# Stepwise replacements in a minibinder against a family I36 peptidase inhibitor

The target was a protein of peptidase inhibitor family I36 from Actinomycetota, or possibly one domain of it.

Target sequence: MTSPRTRRRAPLTVALATLLATGATAVGAPAANAATDSWSCWLGASSACSYDRHTLRSARGSNPDNRKVGAGASTSTSQNQLYGDWSWGFGYACKFLYADRVLYPLIKNGGSTTATFYGSSTYGSGAASC

Starting binder sequence: KRYKLKRLNPDGTDTDTDTDIDSDGNPIVILPDGTTQTIFAFNPDGSEAKSITFTAKDGTKYQLTQL

This is the structural model for those sequences.
């Protein structure tokens, strides 16, 4: 009898995900976590802000009032230089990045009300997270 | 482009503080420990924001204004 806690679903497929004891889908190095930044910006409707550029693993945005938030990345500070698309969510959004180049992380207010939006990014050689 | 950076102190006063510019023309905030941060903001139309209030990773609040 295996630990009953870790298997409530059968998404399966599984045959190939034989390492999934907890439902984790990635086989990453178990080593140190990637470095992180965190910031916040007071953003009006549809406004965005960036933070320090790095070789990003993820860009994340949040809002504690469940407001629509975007997470993204860009190759420069121009809005026309997005790396891929925005990731959108209510209260939280994350864009997972596997770029081999330096990017600016972005967060965006997707709602209509000016509010504080919180950003974080992970970068460097450690394990990425969203 | 030129920028003015103010640190927003907890007591309600503001302190002008140093900026630099990266190779893309974006402002660099220099923290007290000597590390640097890049910050940039967009208006809804995608143009650069004239002013933004942000909190850096050390918890300090700033207002950056494009001159």
């Amino acid at each position: 009898m295996t630990s009953p806690r870790t298997r409530r679903r059968a998404p399966l497929t599984v045959a190939l995900a034989t390492l999934l004891a907890t439902g984790a889908t990635a086989v990453g190095a178990p080593a140190a976590n990637a470095a992180t930044d965190s910031w916040s910006c007071w953003l009006g409707a549809s406004s965005a802000c960036s933070y320090d550029r790095h070789t990003l693993r993820s860009a994340r945005g949040s809002n504690p009032d469940n407001r629509k938030v975007g997470a993204g990345a860009s190759t420069s500070t121009s809005q026309n230089q997005l790396y891929g698309d925005w990731s959108w969510g209510f209260g939280y959004a994350c864009k997972f990045l596997y770029a081999d180049r330096v990017l600016y992380p972005l967060i965006k207010n997707g709602g209509s009300t000016t509010a504080t939006f919180y950003g974080s990014s992970t970068y460097g050689s450690g394990a990425a997270s969203c | 482009k030129r920028y003015k950076l103010k640190r927003l102190n907890p007591d309600g006063t503001d302190t002008d503080t140093d900026t630099d510019i990266d190779s893309d023309g974006n402002p660099i905030v220099i923290l007290p420990d000597g590390t640097t941060q890049t910050i940039f903001a967009f208006n809804p139309d995608g143009s650069e924001a004239k002013s933004i209030t942000f909190t850096a990773k050390d918890g300090t609040k700033y207002q950056l204004t494009q001159l």

All structures and binding outcomes were computed, and none was measured experimentally.

## 1. Candidate D24G/T38R/I39V

Three binder loop residues were replaced. Asp24 had formed a salt bridge with target Arg53, the Thr38 backbone had hydrogen-bonded to target Asp52, and Ile39 had grazed target Cys41, Ser50 and Tyr51.

This set was predicted to underperform the starting design, which remained the incumbent, or best design so far. No reliable binding arrangement emerged. Removing the salt bridge may have contributed, but the three effects could not be separated.

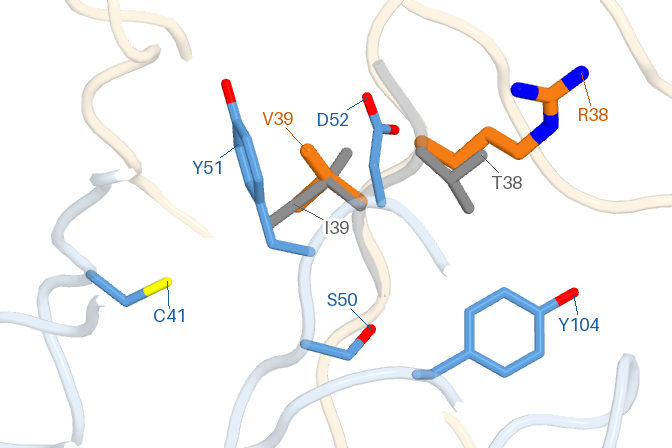
T38R and I39V with target Cys41, Ser50, Tyr51 and Asp52, showing old side chains in gray, new ones in orange and target residues in blue. In every panel, a dashed line is a polar contact in that particular model; the text goes by what most predictions agree on, which may be fewer bonds.

## 2. Candidate I39D

Binder Ile39, in marginal contact with target Cys41, Ser50 and Tyr51, became aspartate. For this binder, I39D was predicted to hinder binding, and it was discarded. The complex could not be modelled with confidence. A carboxylate is costly to strip of water, and probably suited this partly nonpolar surface poorly.

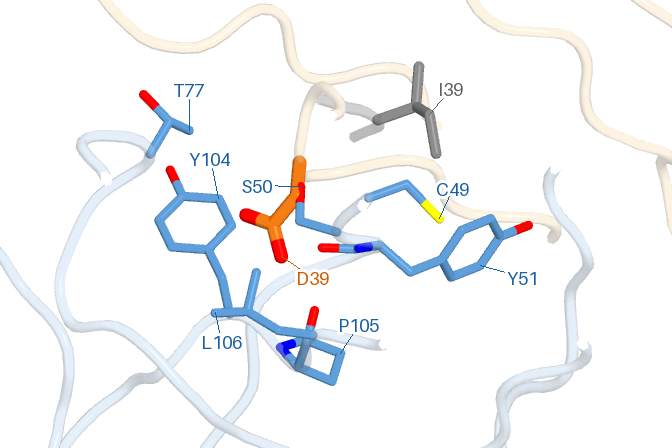
I39D, laid onto the earlier design's pose, with target Cys49, Ser50, Tyr51 and Tyr104.

## 3. Candidate N26D

Binder loop residue Asn26 had hydrogen-bonded to target Thr77 and Tyr104 and rested against the former. After N26D, the binder was expected to hold the target more loosely than the incumbent, which stayed in place. The candidate's placement was uncertain. Aspartate keeps the shape of asparagine but trades a hydrogen-bond donor for a negative charge, and either difference could have mattered.

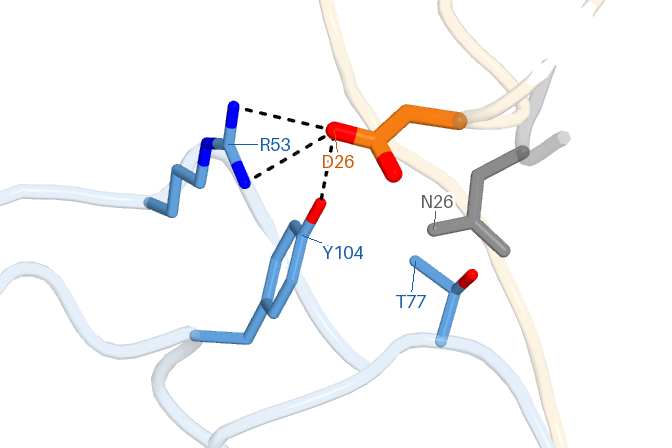
N26D with target Arg53, Thr77 and Tyr104.

## 4. Candidate A56Y

Ala56, in binder strand 5, had only brushed target Tyr51. When introduced into this binder, A56Y impaired predicted binding and was dropped. No dependable model of the complex was obtained, although a plausible explanation was too little room for an aromatic ring in place of a methyl group.

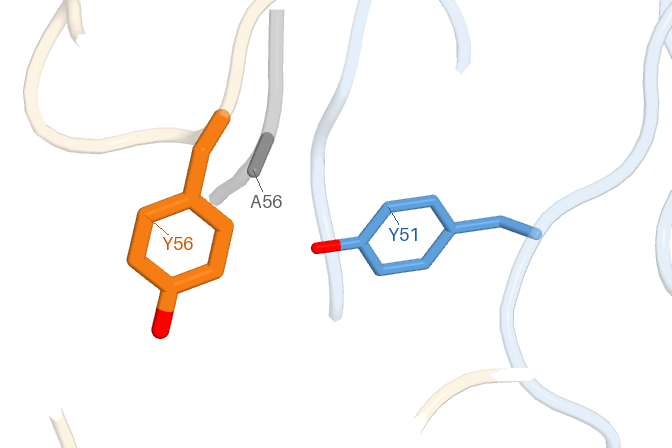
A56Y with target Tyr51.

## 5. Candidate T53K

Thr53, also in binder strand 5, had paired backbone to backbone with target Trp42. Our model suggested that T53K enhanced recognition of the target, and this candidate became the incumbent.

Lys53 kept the same hydrogen bond and added no contact, so the contacts did not explain the gain.

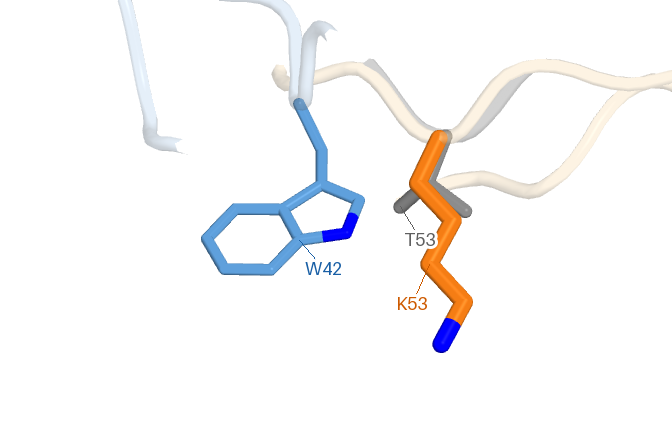
T53K with target Trp42.

## 6. Candidate I39F/F42W/F54L

In the new incumbent, binder Ile39 lay against target Tyr51, and binder Phe54, in strand 5, against target Cys41. Phe42, in binder strand 4, paired with the backbone of target Ala48 and packed against that residue and target Thr77 and Asn80.

The set stood below the incumbent in predicted binding and was rejected. It gave no trustworthy docking geometry. All three side chains remained hydrophobic, suggesting a mismatch of size or shape at one or more positions.

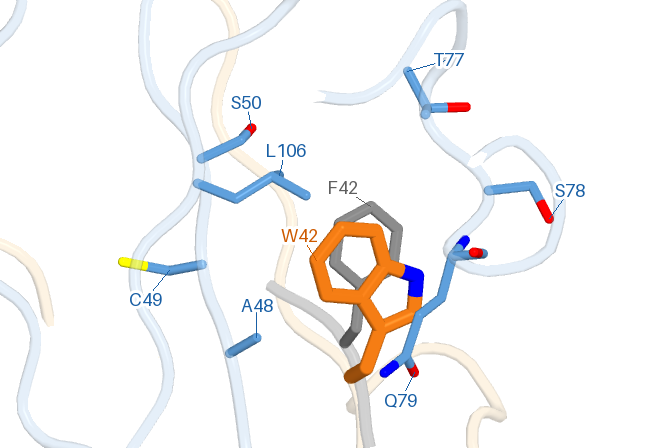
F42W with target Ala48, Thr77, Ser78 and Gln79.

## 7. Candidate F42L

Binder Phe42, seated against target Ala48, Thr77 and Asn80, was replaced alone. For this binder, F42L was computed to hinder binding, so phenylalanine stayed.

Leu42 preserved the backbone bond and packing at target Ala48 but no longer packed against the other two residues. New hydrogen bonds elsewhere, including one from binder Ser23 to target Arg53, did not compensate. The smaller side chain probably could not span the surface that the ring had covered.

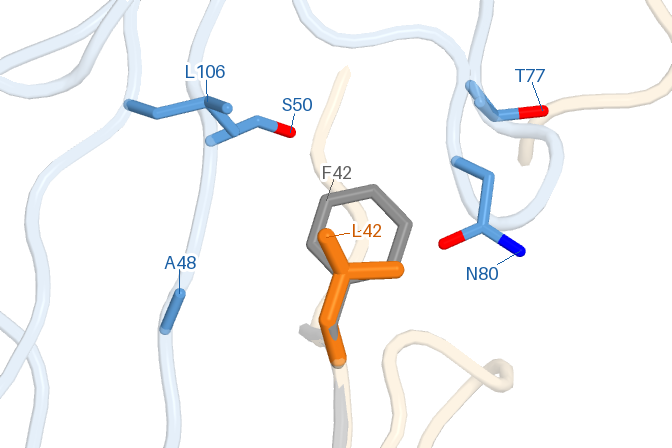
F42L with target Ala48, Thr77 and Asn80.

## 8. Candidate F42A/T55S/K57V

Binder Phe42 was changed along with Thr55, in strand 5, which had bonded to target Ser40 through both backbone and side chain. Binder loop residue Lys57 had made a salt bridge with target Asp37 and a backbone hydrogen bond to target Tyr51.

After these replacements, the binder was predicted to hold on far more loosely than the incumbent, and none was kept. No convincing complex formed. Losing the ring, the threonine methyl group or the charge could each have contributed.

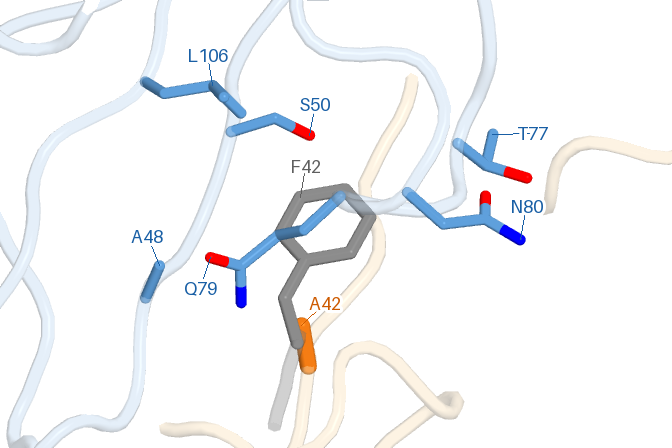
F42A with target Ala48, Thr77, Gln79 and Asn80.

## 9. Candidate N26D

Binder Asn26, still hydrogen-bonded to target Thr77 and Tyr104, became aspartate in the design carrying T53K. Introduced into this background, N26D again impaired predicted binding and was set aside.

Asp26 bonded to and packed against target Tyr104 but let go of target Thr77. The salt bridge from binder Asp24 to target Arg53 also disappeared, as did hydrogen bonds to target Tyr51, although contacts formed elsewhere. The neutral amide appeared better able to engage both hydroxyl-bearing partners.

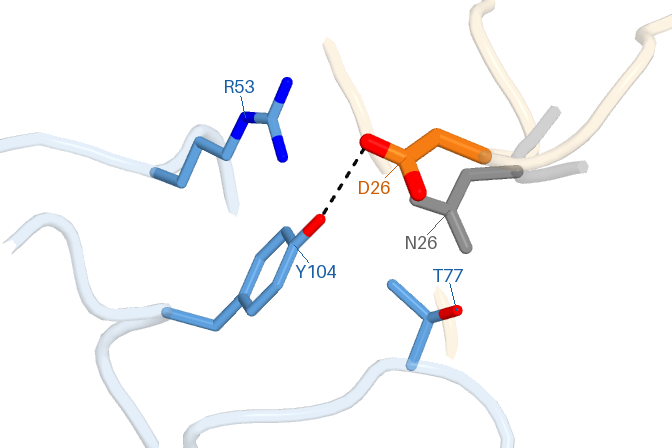
N26D with target Arg53, Thr77 and Tyr104.

## 10. Candidate P44T

Pro44, in the binder loop after strand 4, had leaned on target Ser46. Our model suggested that P44T hindered recognition, and the incumbent was retained.

Thr44 added hydrogen bonds to the backbone of target Ser46 and packing against target Lys108, so the contacts did not account for the decline. Proline restricts backbone rotation and may have held this loop in a useful shape.

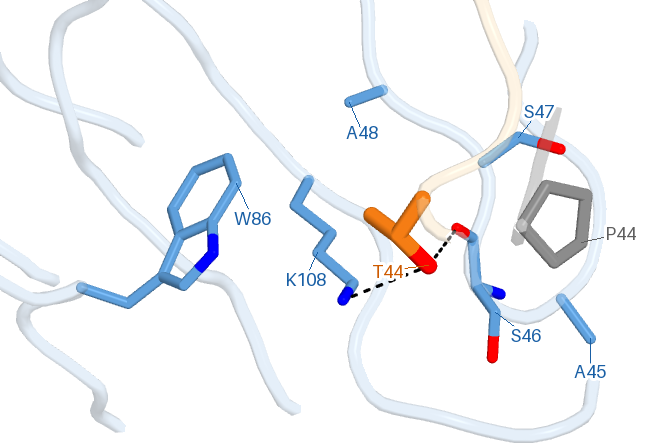
P44T with target Ala45, Ser46, Ser47 and Lys108.

## 11. Candidate T38I/I52V/Q66K

Binder Thr38 had bonded to target Asp52 through its backbone, and Ile52, in binder strand 5, had touched target Cys41. Gln66, in binder strand 6, had no persistent target contact. This set was predicted to outperform the incumbent and was carried forward.

Binder Ile38 kept the backbone pairing and packed against target Arg53. Binder Val52 still met target Cys41, while binder Lys66 found no steady partner. The added packing may have helped, but no replacement was tested separately.

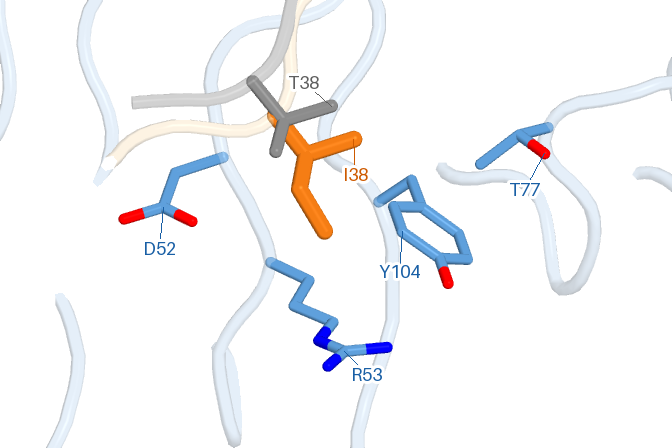
T38I with target Asp52, Arg53, Thr77 and Tyr104.

## 12. Candidate F40K

Phe40, in binder strand 4, had paired with the backbone of target Ser50 and lain against target Ser50, Thr77 and Tyr104. For this binder, F40K was predicted to help binding greatly, making it the incumbent.

Lys40 retained the pairing and the contact with target Thr77, and gained a further backbone hydrogen bond to target Ser50. Nearby contacts shifted: binder Ile38, Ile39 and Phe42 now packed against target Asp52, Cys41 and Ser78, respectively, while some earlier contacts lapsed. The lysine formed no salt bridge, so its slimmer, flexible chain may instead have let this segment settle more favorably.

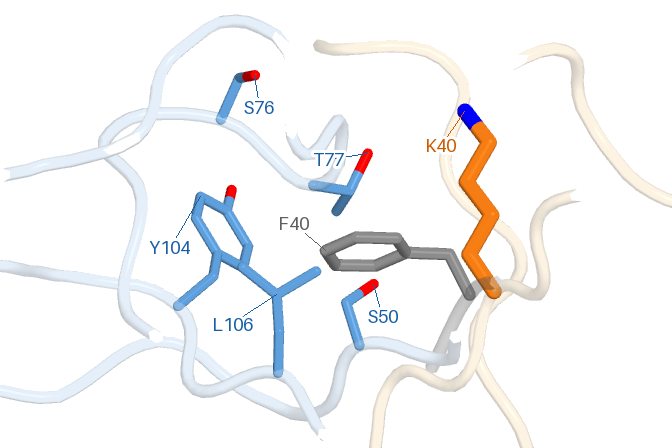
F40K with target Ser50, Thr77 and Tyr104.

## 13. Candidate I30V

Ile30, in binder strand 2, had made no lasting contact with the target. After I30V, the binder was expected to grip much more loosely than the incumbent, and isoleucine was kept.

Val30 likewise lacked a steady target contact, yet the packing that binder Ile38, Ile39 and Phe42 had just acquired was lost, while some hydrogen bonds appeared. Removing one carbon may have disturbed the binder's internal support for its binding face.

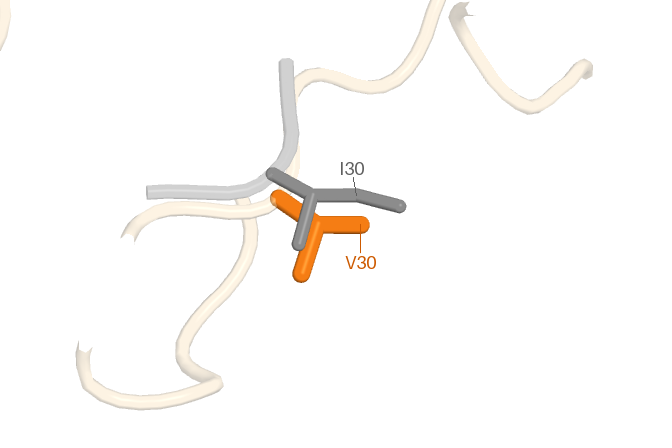
I30V, with no target residue close enough to be drawn.

## 14. Candidate I38V

Binder Ile38 had engaged target Asp52 through packing and a backbone hydrogen bond. When introduced into this binder, I38V impaired modelled binding and was not adopted.

Val38 held target Asp52 through backbone bonds alone. Although binder Asp24 and Asn26 gained hydrogen bonds to target Tyr104, the shorter side chain had apparently given up a useful contact.

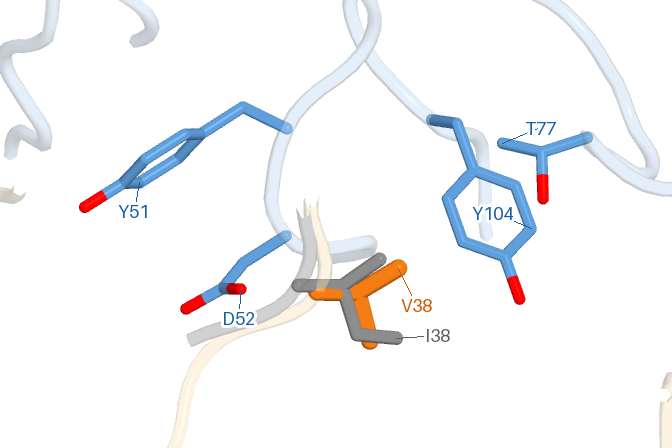
I38V with target Tyr51, Asp52 and Tyr104.

## 15. Candidate I30V/T36R/I38T

Binder Ile30 had no regular target partner, Thr36 in binder strand 3 had skimmed target Asp52, and binder Ile38 had packed against that aspartate. Our model suggested that the combination hindered recognition, leaving the incumbent unchanged.

Binder Arg36 formed no salt bridge with target Asp52, and binder Thr38 bonded to it only through the backbone. Packing against target Cys41 by binder Ile39 and against target Thr77 by binder Phe42 was lost. I30V, unfavorable alone, was a likely contributor.

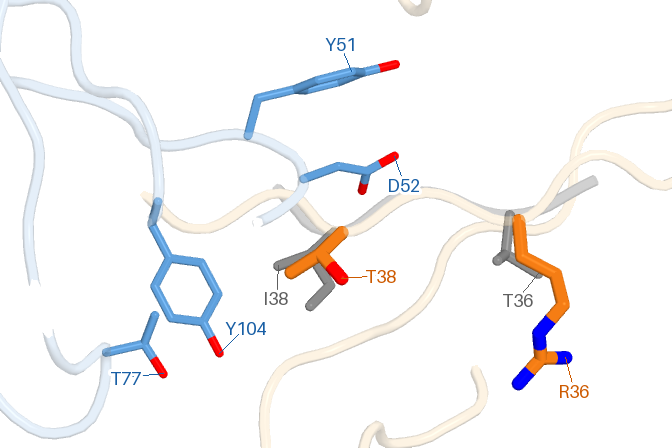
I38T and T36R with target Tyr51, Asp52, Thr77 and Tyr104.

## 16. Candidate D24N/F42Y/P44I

Binder Asp24 had formed a salt bridge with target Arg53, binder Phe42 had covered target Thr77 and Ser78, and binder Pro44 had met target Ser46. The set stood far below the incumbent in predicted binding and was discarded.

The binder could not be placed reliably. The lost charge, the added ring hydroxyl and a less constrained loop were all possible causes.

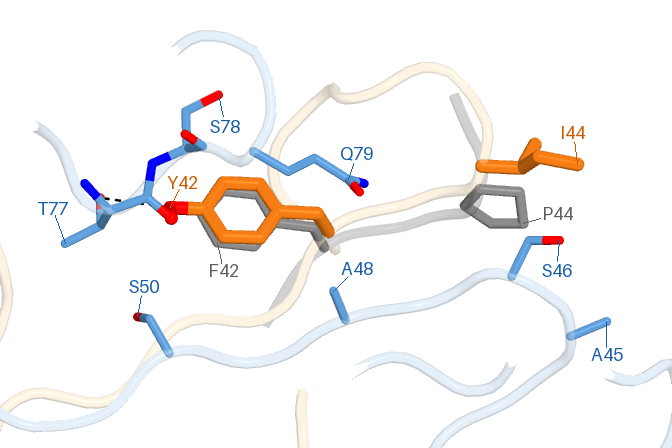
F42Y and P44I with target Ser46, Ala48, Thr77 and Ser78.

## 17. Candidate G12P/I38T/I39M

All three positions lay in binder loops. Gly12 had no stable target contact, whereas Ile38 and Ile39 had packed against target Asp52 and Cys41, respectively. For this binder, the set was computed to help binding, and it became the incumbent.

Binder Thr38 now hydrogen-bonded to target Asp52 through its side chain as well as its backbone, and binder Met39 reached both target Cys41 and Cys49. Binder Pro12 made no steady contact but may have stiffened its loop. A long, flexible, nonpolar side chain plausibly suited the cysteines, although credit could not be assigned to any one replacement.

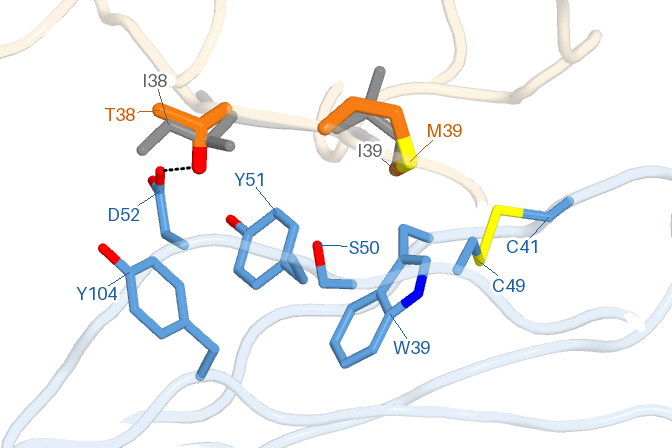
I38T and I39M with target Cys41, Cys49 and Asp52.

## 18. Candidate N26A/Q37E/F42N

Binder Asn26 had bonded to target Thr77 and Tyr104, Gln37 in binder strand 3 had rested on target Tyr51, and binder Phe42 had packed against target Thr77 and Asn80. After these replacements, the predicted hold on the target was far looser than the incumbent's, and the candidate was rejected.

Binder Ala26 scarcely reached its former partners. Binder Glu37 gained a hydrogen bond to target Tyr51, and binder Asn42 bonded to the backbone of target Thr77 and Gln79. These polar contacts, which compete with water, probably could not repay the loss of the ring and the position 26 amide.

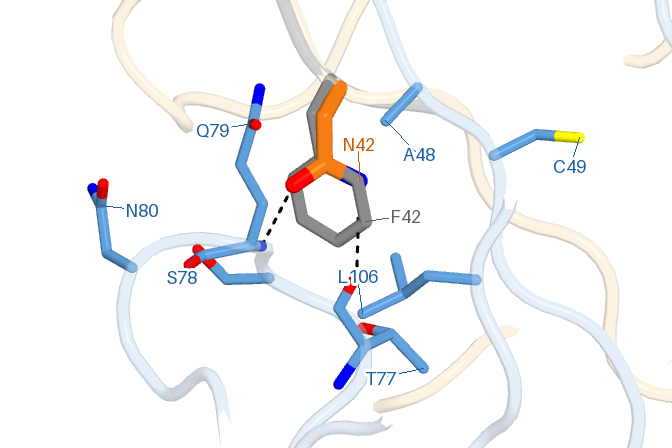
F42N with target Ala48, Thr77, Ser78 and Gln79.

## Final design and target preferences

The best design overall was candidate 17: KRYKLKRLNPDPTDTDTDTDIDSDGNPIVILPDGTTQTMKAFNPDGSEAKSVKFTAKDGTKYQLTKL

It carried G12P/I39M/F40K/I52V/T53K/Q66K, with position 38 returned to threonine. Its interface was modelled confidently, and its predicted binding was far better than that of the starting design.

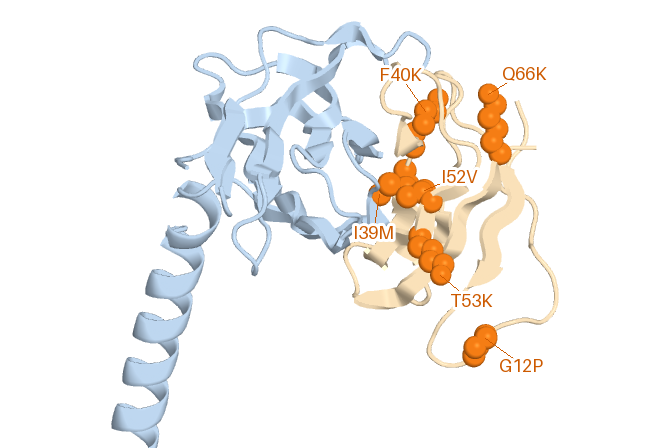
The final complex, with the target pale blue, the binder pale orange and side chains that differ from the start as orange spheres.

The predictions favored a binder that pairs its backbone with the target's strands: binder positions 40 and 42 with target Ser50 and Ala48, and binder positions 53 and 55 with target Trp42 and Ser40. Lysine was preferred over phenylalanine at binder position 40 and over threonine at 53, although neither lysine formed a salt bridge.

Around this pairing, the predictions favored binder Phe42 against target Thr77 and Asn80, a neutral amide at binder position 26 for target Thr77 and Tyr104, and binder Pro44 beside target Ser46. Binder position 39 appeared to suit a nonpolar chain, such as methionine, facing target Cys41 and Cys49. Binder position 38 appeared to need a side chain that engaged target Asp52 by packing or hydrogen bonding. Binder Ile30 mattered without any steady target contact.

The predictions argued against aspartate at binder positions 26 and 39, tyrosine at 56, trimming isoleucine to valine at 30 or 38, and giving up Phe42 or Pro44. Additional hydrogen bonds alone were no assurance of better predicted binding.